The target is a DUF3791 domain-containing protein from Bacteroidales.

Target sequence: MSKETLNIIEYTIALVNEFAKRYGLSEEDSFQYIDKYNGMELINQCYEIMHTLSFSDSVEGMASYCRRNGGAL

Starting antibody Fv, with heavy chain (HC) and light chain (LC) each numbered sequentially: VH: EVQLVESGGGLVQPGGSLRLSCAASGFGDDVPAKHWVRQAPGKGLEWVAGISRYGSDKYYADSVKGRFTISADTSKNTAYLQMNSLRAEDTAVYYCARLAGVFRERNNYWGQGTLVTVSS VL: DIQMTQSPSSLSASVGDRVTITCRASQDIIFMLAWYQQKPGKAPKLLISWGWDPESGVPSRFSGSGSGTDFTLTISSLQPEDFATYYCQQYKHASGTFGQGTKVEIK

Structure prediction before any mutation:
């Protein structure tokens, strides 16, 4: 497993947890919501910019992306 | 209340140096990435440099690479732009800004700007 | 750097008109685009983030749309306070480049 892949995985876990806190979800429900609305693909494509943002900004971007894909949050 | 405040602008001769500061307050633990954006008189906005929330990643526009250095003092929540080898075309109002996000509307996304004039 | 091509460079419109401003990226930026309004002597004001999300307090007449490389800012019914210069900015890359601006003037 490359160092870059490990960094993306660690970032993903952190973002899912921060998203859960922001929206009052369990970590499992946060992951399932983000995954359902293609949010994991957003991380894979945009990791370079997303990991440089505050977690507040990253969570807002994820929520916005999920909403345009049909999410209610 | 969230604020970004620029300082350090002034008049400088071509080839000179100047250091700008961007002090951020009101963010608590949610430390933002910080960016410098400039606007020459009568011209549009030009992104200049950016620094990640903890200072580990730094980015520069091609027009300033090698001349400008962005840095951060996390203990003061302050970013700096060291500008060396200044040219007349660097004359602009320099804004400190954060990327779009959770910020409140009360002028928290952009500072008021600090004027840098490069002339003989 | 990702180049942002904004059009038109200026336009004249009357109060009540529908105004559209376009922004094209040289590479796919997915939805990582902001729209700003700037009035003379003032710092820019963020209107739309993430391509389509209006910021708090932004009137409902402002909307953003698009994805990939082509984005639009629409003002559905222009008001006197909307005469300003508008900028798009991509932030897909950390080098957050701006469009050249669109000046909206009263007819």
């Amino acid at each position: 497993m490359s160092k870059e892949t490990l960094n993306i995985i660690e970032y993903t876990i952190a973002l899912v947890n921060e998203f859960a806190k922001r929206y009052g979800l369990s970590e499992e429900d946060s992951f399932q919501y983000i995954d359902k609305y293609n949010g994991m693909e957003l991380i894979n494509q945009c990791y370079e910019i997303m990991h440089t943002l505050s977690f507040s900004d990253s969570v807002e971007g994820m929520a916005s992306y999920c909403r345009r894909n049909g999410g209610a949050l | 209340e969230v604020q970004l405040v620029e300082s350090g602008g002034g008049l400088v001769q071509p080839g000179g140096s100047l250091r700008l500061s961007c002090a951020a307050s009101g963010f608590g633990d949610d430390v933002p990435a910080k960016h410098w954006v400039r606007q020459a008189p009568g011209k549009g906005l030009e992104w200049v440099a950016g620094i990640s929330r903890y200072g580990s990643d730094k980015y520069y526009a091609d027009s300033v690479k090698g001349r400008f250095t962005i840095s951060a003092d996390t203990s003061k929540n302050t970013a700096y732009l060291q500008m060396n080898s200044l040219r007349a075309e660097d004359t602009a109002v320099y804004y400190c800004a954060r990327l779009a996000g959770v910020f409140r509307e009360r002028n928290n996304y952009w500072g008021q700007g600090t004027l840098v004039t490069v002339s003989s | 750097d990702i180049q942002m091509t904004q059009s038109p460079s200026s336009l004249s419109a009357s109060v009540g008109d529908r105004v559209t401003i376009t922004c094209r990226a040289s590479q796919d930026i997915i939805f990582m685009l902001a729209w700003y309004q700037q009035k003379p002597g003032k710092a820019p004001k963020l209107l739309i983030s993430w391509g389509w999300d209006p910021e708090s307090g932004v009137p409902s007449r402002f909307s953003g749309s698009g994805s990939g490389t082509d984005f639009t800012l629409t003002i559905s019914s222009l008001q006197p306070e909307d005469f300003a210069t508008y900028y798009c900015q991509q932030y897909k890359h950390a080098s957050g480049t701006f469009g050249q601006g669109t000046k909206v003037e009263i007819k």

All structures and binding effects here are computed, not measured.

## Design 1

HC Y59F with LC A94E is predicted to be unfavorable for binding. In the template, the starting Fv, HC Y59 rests against target T52 and LC A94 grazes target I49. The variant has no reliable pose. Losing the tyrosine hydroxyl or placing a charge beside isoleucine could be responsible.

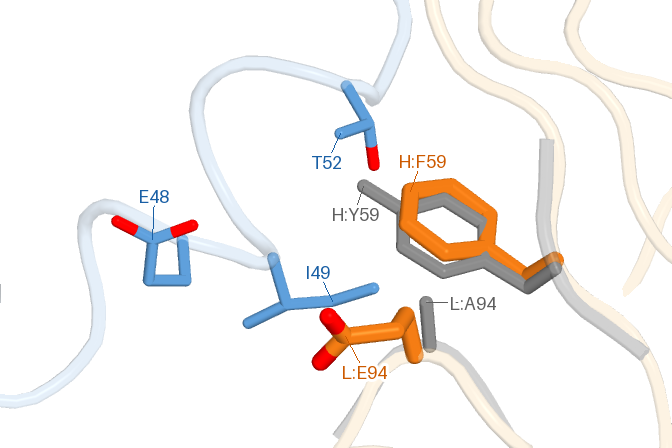
HC Y59F and LC A94E overlaid on the template's pose by target E48, I49 and T52, with old side chains gray, new ones orange and target residues blue. Dashes in these pictures mark polar contacts in a single prediction; some don't hold up in repeat predictions, and the text doesn't count them.

## Design 2

With HC V31T, HC P32W and LC F31Y, predicted engagement of the target wanes. Both HC residues originally skim target S54, while LC F31 lies against target L42, S64, Y65 and R68. No dependable pose emerges, so the cause is unclear, though both aromatic swaps demand extra room.

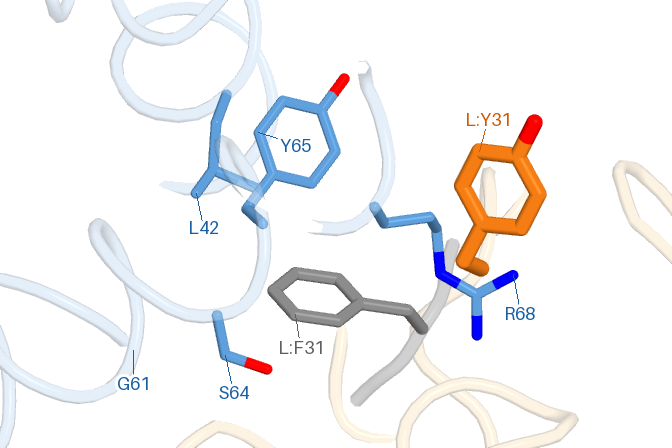
LC F31Y with target L42, G61, S64, Y65 and R68.

## Design 3

For the HC R104D, LC F31I variant, predicted affinity improves. HC 104, in CDR-H3, makes no lasting target contact either way. In CDR-L1, the isoleucine keeps target Y65 and R68 but gives up L42 and S64. LC I30 gains target Y65, and the LC W50 backbone hydrogen-bonds to target R68, while HC contacts with target T52 and S56 are lost.

A smaller side chain may let the LC settle against this helix, although the charge reversal could also contribute. Both swaps enter the template.

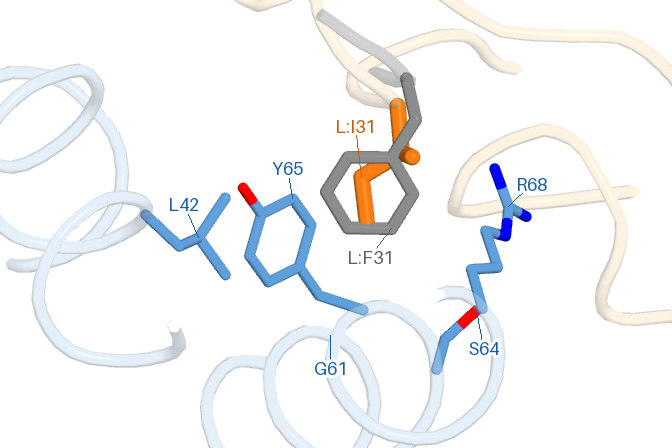
LC F31I with target L42, G61, S64, Y65 and R68.

## Design 4

The short version for LC I30F with LC I31W: likely much worse binding. The template's isoleucines cover target Q45, C46, Y65 and R68, spanning two helices. The aromatic version cannot be placed with confidence, suggesting too much bulk for this surface.

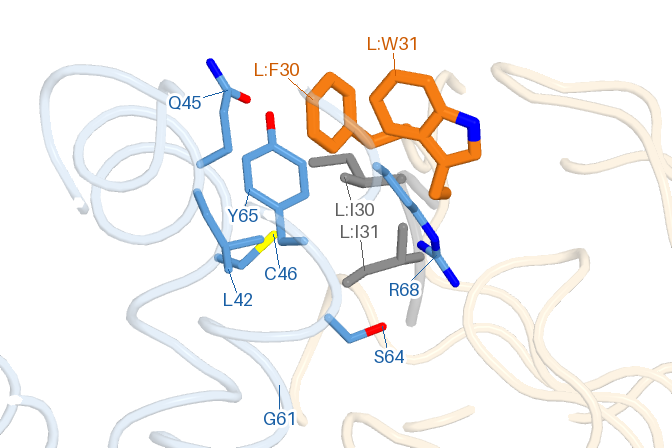
LC I30F and I31W with target L42, Q45, C46, G61, S64, Y65 and R68.

## Design 5

Assessed LC W50N with LC W52I; the binder is predicted to fall far below the template. In CDR-L2, W50 lies against target L53 and G61, and W52 against target R68. The variant finds no convincing pose. Removing both broad rings probably costs considerable buried surface.

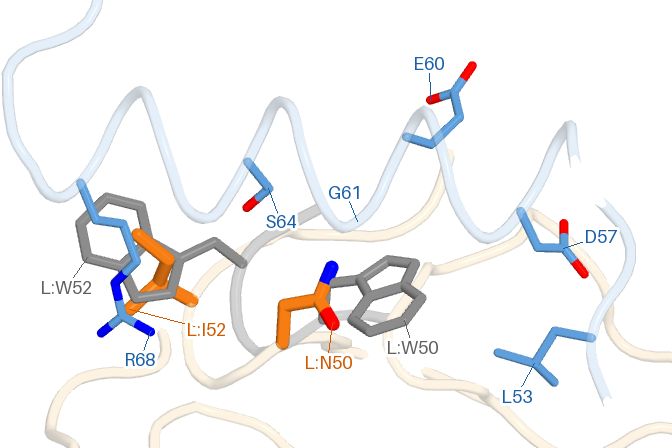
LC W50N and W52I with target L53, D57, E60, G61, S64 and R68.

## Design 6

When HC A33S, HC G101I and LC D53Y are modeled, the complex is strongly destabilized. HC A33 and G101 only brush target T52 and D57, respectively, but LC D53 hydrogen-bonds to target S64 and forms a salt bridge with target R67. The new pose is uncertain. Tyrosine cannot supply that charge, and isoleucine may crowd CDR-H3.

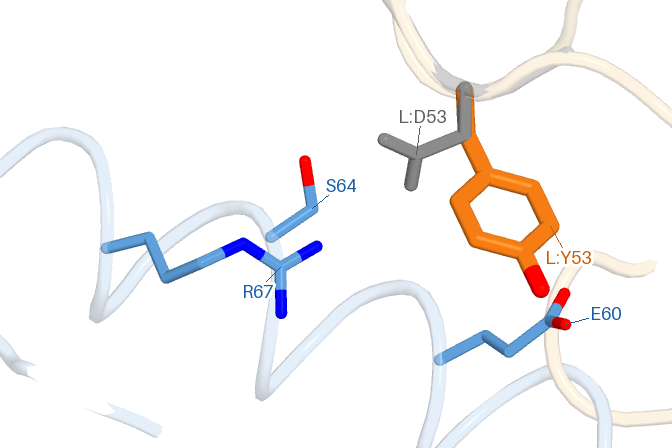
LC D53Y overlaid on the template's pose by target E60, S64 and R67.

## Design 7

LC D53F with LC Y91E is predicted to be very unfavorable for binding, and no trustworthy pose results. Phenylalanine cannot reproduce the aspartate's polar bonds to target S64 and R67. Glutamate replaces a CDR-L3 ring resting on target I49 with a charge. Either mismatch could explain the loss.

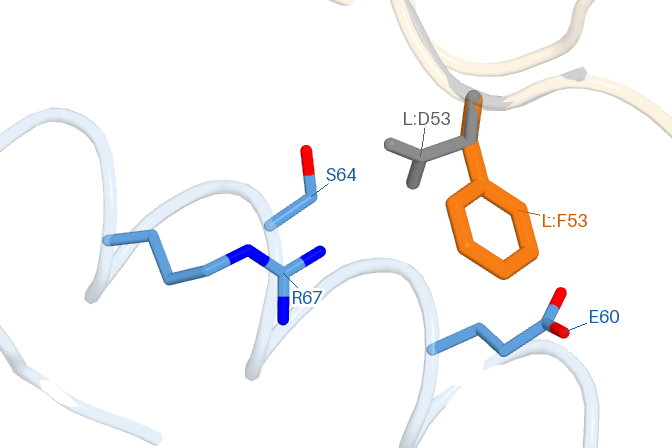
LC D53F overlaid on the template's pose by target E60, S64 and R67.

## Design 8

With HC L99V, LC I31L and LC W52Y, modeled engagement wanes sharply. In the template, HC L99 grazes target L53, LC I31 meets target Y65 and R68, and LC W52 also leans on that arginine. The swaps look conservative, yet the pose becomes unreliable. Shape may matter, but no single swap can be blamed.

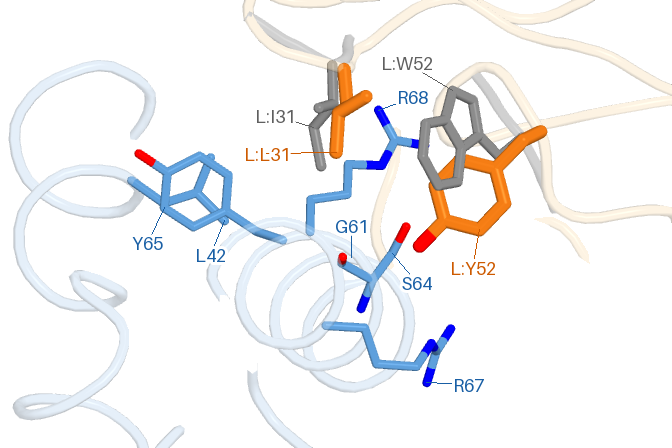
LC I31L and W52Y overlaid on the template's pose by target L42, G61, S64, Y65, R67 and R68.

## Design 9

For the LC I30D, LC M32I variant, predicted affinity declines steeply. LC I30 ordinarily covers target Q45, C46 and Y65, and LC M32 reaches target C46 and I49. The variant lacks a credible pose. Aspartate is costly to bury on a largely nonpolar patch, and isoleucine lacks methionine's flexible reach.

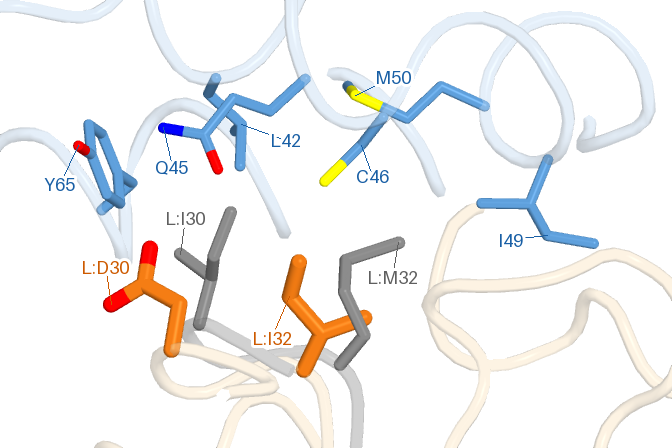
LC I30D and M32I overlaid on the template's pose by target L42, Q45, C46, I49, M50 and Y65.

## Design 10

The short version for HC A33R with LC I31L: likely much worse binding. No clear pose survives. Arginine may not fit where alanine just reaches target T52. Leucine, which branches farther from the backbone than isoleucine, may sit poorly against target Y65 and R68, though it is again not tested alone.

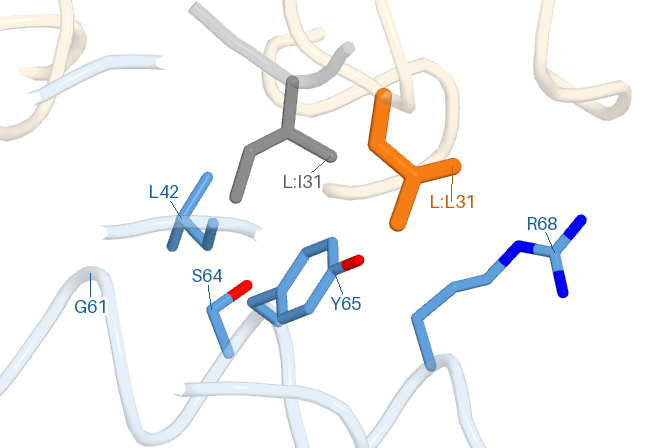
LC I31L with target L42, G61, S64, Y65 and R68.

## Design 11

Assessed HC S52Y with LC S95R; the binder is predicted to outperform the template. Neither serine holds a stable target contact. The new CDR-H2 tyrosine reaches target T52, while LC R95 makes no persistent contact. HC V102 loses a backbone hydrogen bond to target D57.

The ring plausibly helps by filling unused space, but an indirect effect of the arginine remains possible. Both swaps carry forward.

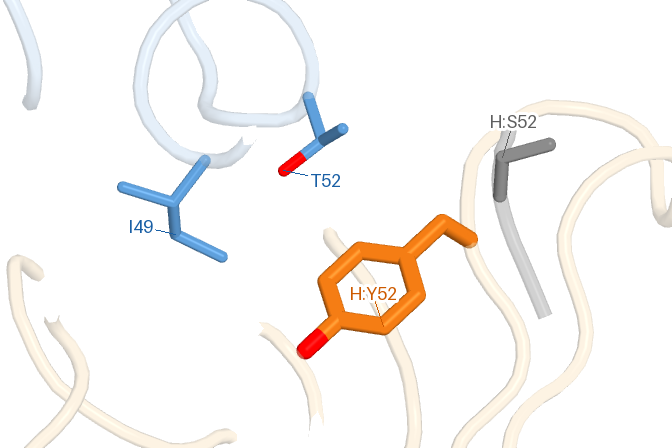
HC S52Y with target I49 and T52.

## Design 12

When LC I31Y and LC D53H are modeled, the complex is greatly destabilized and its arrangement is uncertain. Tyrosine puts a ring back where isoleucine fits against target Y65 and R68. Histidine removes the negative charge paired with target R67 and may disturb the hydrogen bond to target S64.

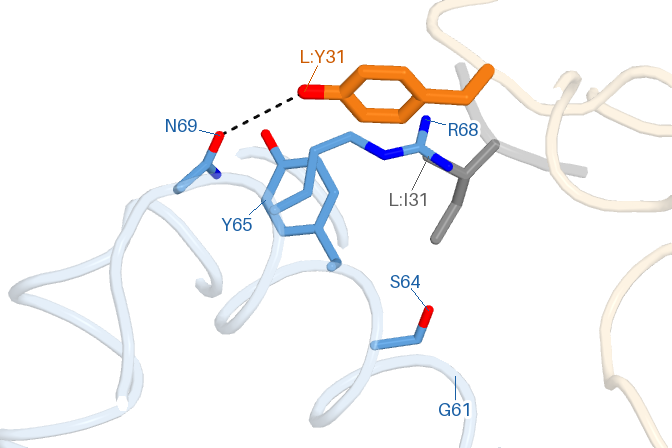
LC I31Y with target G61, S64, Y65, R68 and N69.

## Design 13

HC Y52R with LC A94Y is predicted to be unfavorable for binding. Arginine retains the contact with target T52, and LC Y94 presses on target I49, which alanine only skims. LC M32 also gains that isoleucine, while HC D30 loses target S54. These contacts do not readily explain the decline; perhaps a ring suits HC 52 better than a flexible, charged chain.

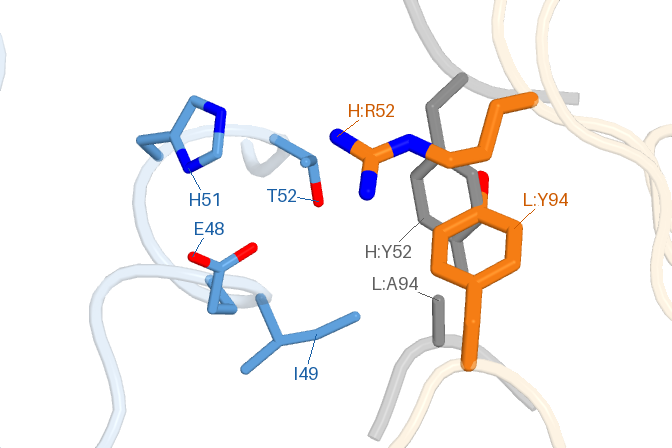
HC Y52R and LC A94Y with target E48, I49, H51 and T52.

## Design 14

With HC G101V, HC F103S and LC K92Y, computed engagement wanes. HC V101 adds contact with target L53 and D57, and HC 103 stays peripheral. LC Y92 keeps target C46 but drops Q45, which the lysine reaches. The salt bridge from LC D53 to target R67 also disappears. The added valine contacts apparently do not offset the combined costs.

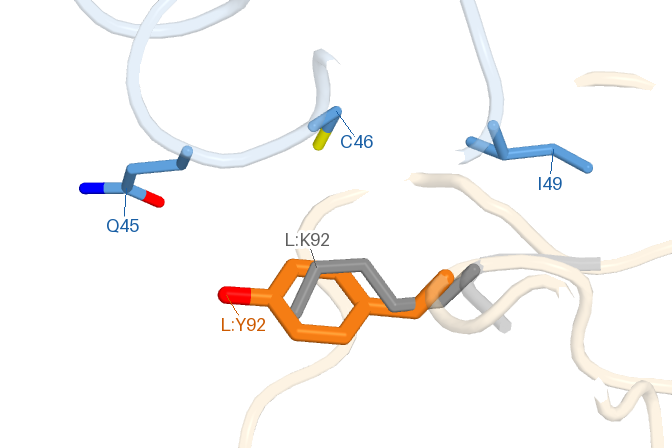
LC K92Y with target Q45, C46 and I49.

## Design 15

For the LC I31V variant, predicted affinity improves. Valine keeps target Y65 and releases R68. HC R53 gains contact and a hydrogen bond with target H51, and HC F103 reaches target G61, although LC D53 loses its salt bridge to target R67.

This lone swap removes one carbon while preserving branching next to the backbone. The smaller shape may let the whole Fv seat better. LC V31 joins the template.

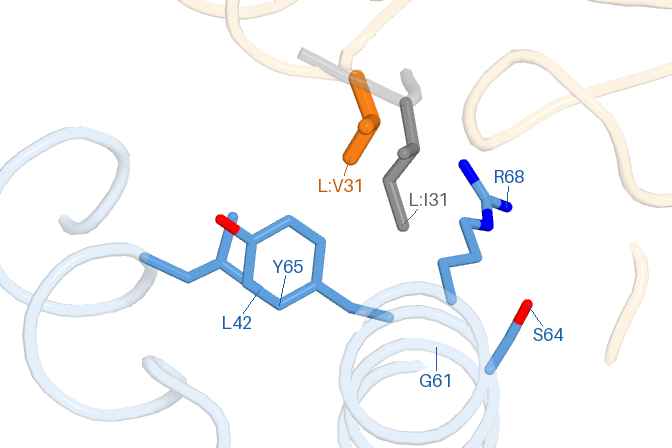
LC I31V with target L42, G61, S64, Y65 and R68.

## Design 16

The short version for HC P32Y with HC G101V: likely much worse binding. HC 32 has no sustained target contact before or after. Valine gains target L53, but HC F103 loses target D57, and HC D104 loses the contact and hydrogen bond it now has with target S54. Replacing proline and glycine may distort both loops.

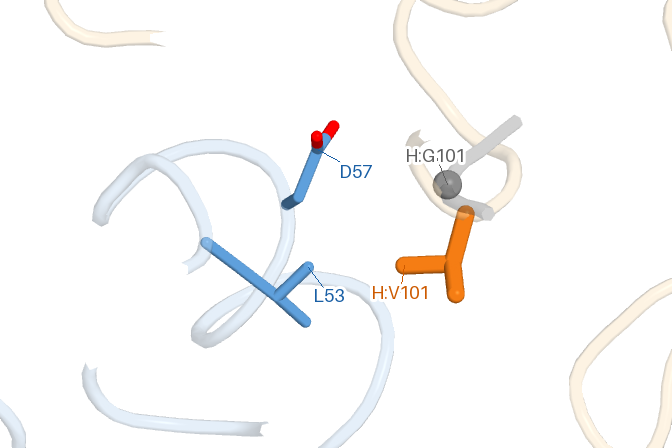
HC G101V with target L53 and D57.

## Design 17

Assessed HC G101V alone; the binder is predicted to underperform the template. Like glycine, valine merely brushes target D57, and the same HC F103 and D104 contacts vanish. Glycine may permit a CDR-H3 shape that branched residues resist, consistent with every swap tried here. The larger drop in design 16 suggests that HC P32Y adds its own cost.

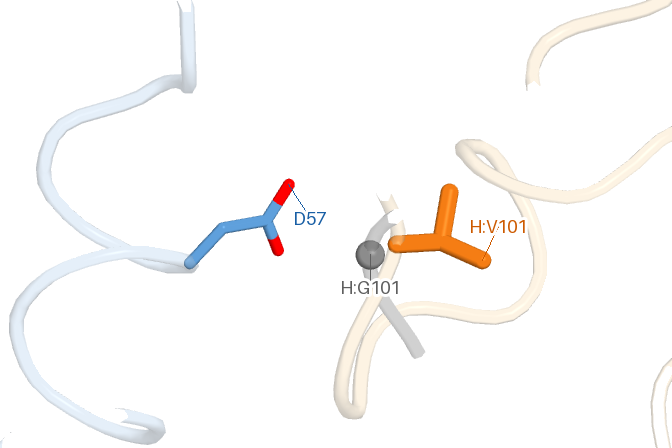
HC G101V with target D57.

## Design 18

When HC F103S, LC W52D and LC D53V are modeled, the complex is stabilized. LC D52 replaces a ring resting on target R68 with a salt bridge to it and a hydrogen bond to target S64. LC D53 makes those same bonds in the template; its replacement, valine, only skims target E60 and S64. The acid effectively moves one position, which may explain why losing it at LC 53 is tolerated here.

HC S103 gives up the phenylalanine's contacts with target D57, E60 and G61, while HC V102 picks up target E60. LC V31 gains target R68 and LC M32 gains target I49, as LC I30 loses target L42 and Y65 and HC D104 loses target S54. All three swaps are kept, with their individual contributions unresolved.

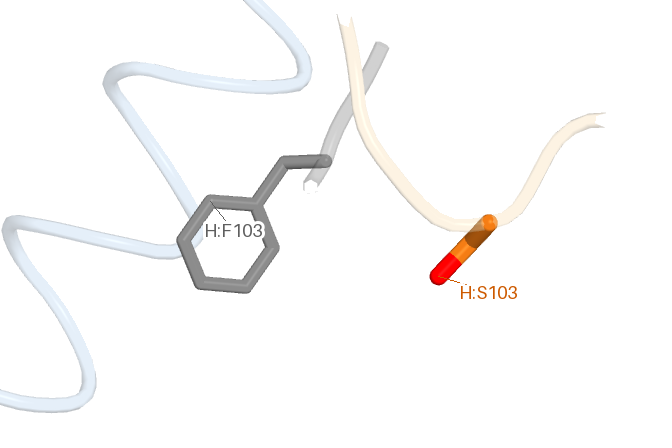
HC F103S, with the old binder overlaid on the new pose and no target residue near enough to draw.

## Final design

Design 18 is the best overall, with a confidently modeled interface and far better predicted binding than the start. It carries HC S52Y, F103S and R104D, and LC F31V, W52D, D53V and S95R.

Final sequence: VH: EVQLVESGGGLVQPGGSLRLSCAASGFGDDVPAKHWVRQAPGKGLEWVAGIYRYGSDKYYADSVKGRFTISADTSKNTAYLQMNSLRAEDTAVYYCARLAGVSDERNNYWGQGTLVTVSS VL: DIQMTQSPSSLSASVGDRVTITCRASQDIIVMLAWYQQKPGKAPKLLISWGDVPESGVPSRFSGSGSGTDFTLTISSLQPEDFATYYCQQYKHARGTFGQGTKVEIK

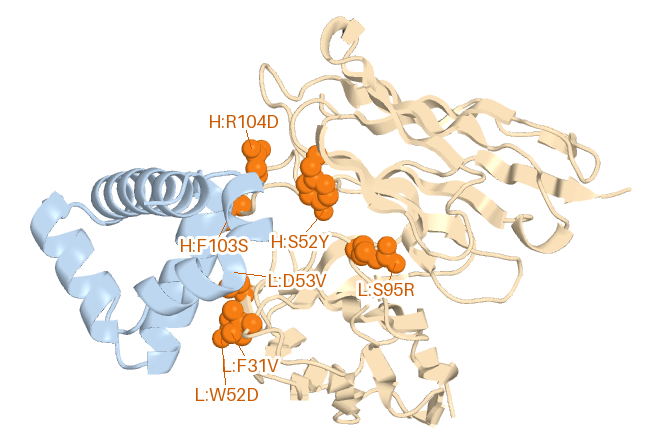
The final complex, with the target pale blue, the binder pale orange and side chains differing from the start as orange spheres.

## What the target wants

The predictions favor compact nonpolar side chains in CDR-L1: LC I30 on target Q45 and C46, a small branched LC V31 on target Y65 and R68, and flexible LC M32 on target C46 and I49. LC K92 adds contact with target C46 and a hydrogen bond to the target Q45 backbone.

In CDR-L2, they favor a broad ring and an acid. LC W50 covers target M50, L53 and G61 and hydrogen-bonds to target D57. LC D52 engages target S64 and R68, and the backbones of LC W50 and G66 also bond to that arginine. On the HC, aromatic Y52 covers target I49 and T52, R53 rests on target H51, and V102 meets target D57 and E60.

The models argue against branching at HC 101, rings or leucine at LC 31, bulk or charge at LC 30, shrinking LC W50, and removing the CDR-L2 acid without a nearby replacement. Only LC I31V and HC G101V are tested alone, so the other preferences are more tentative.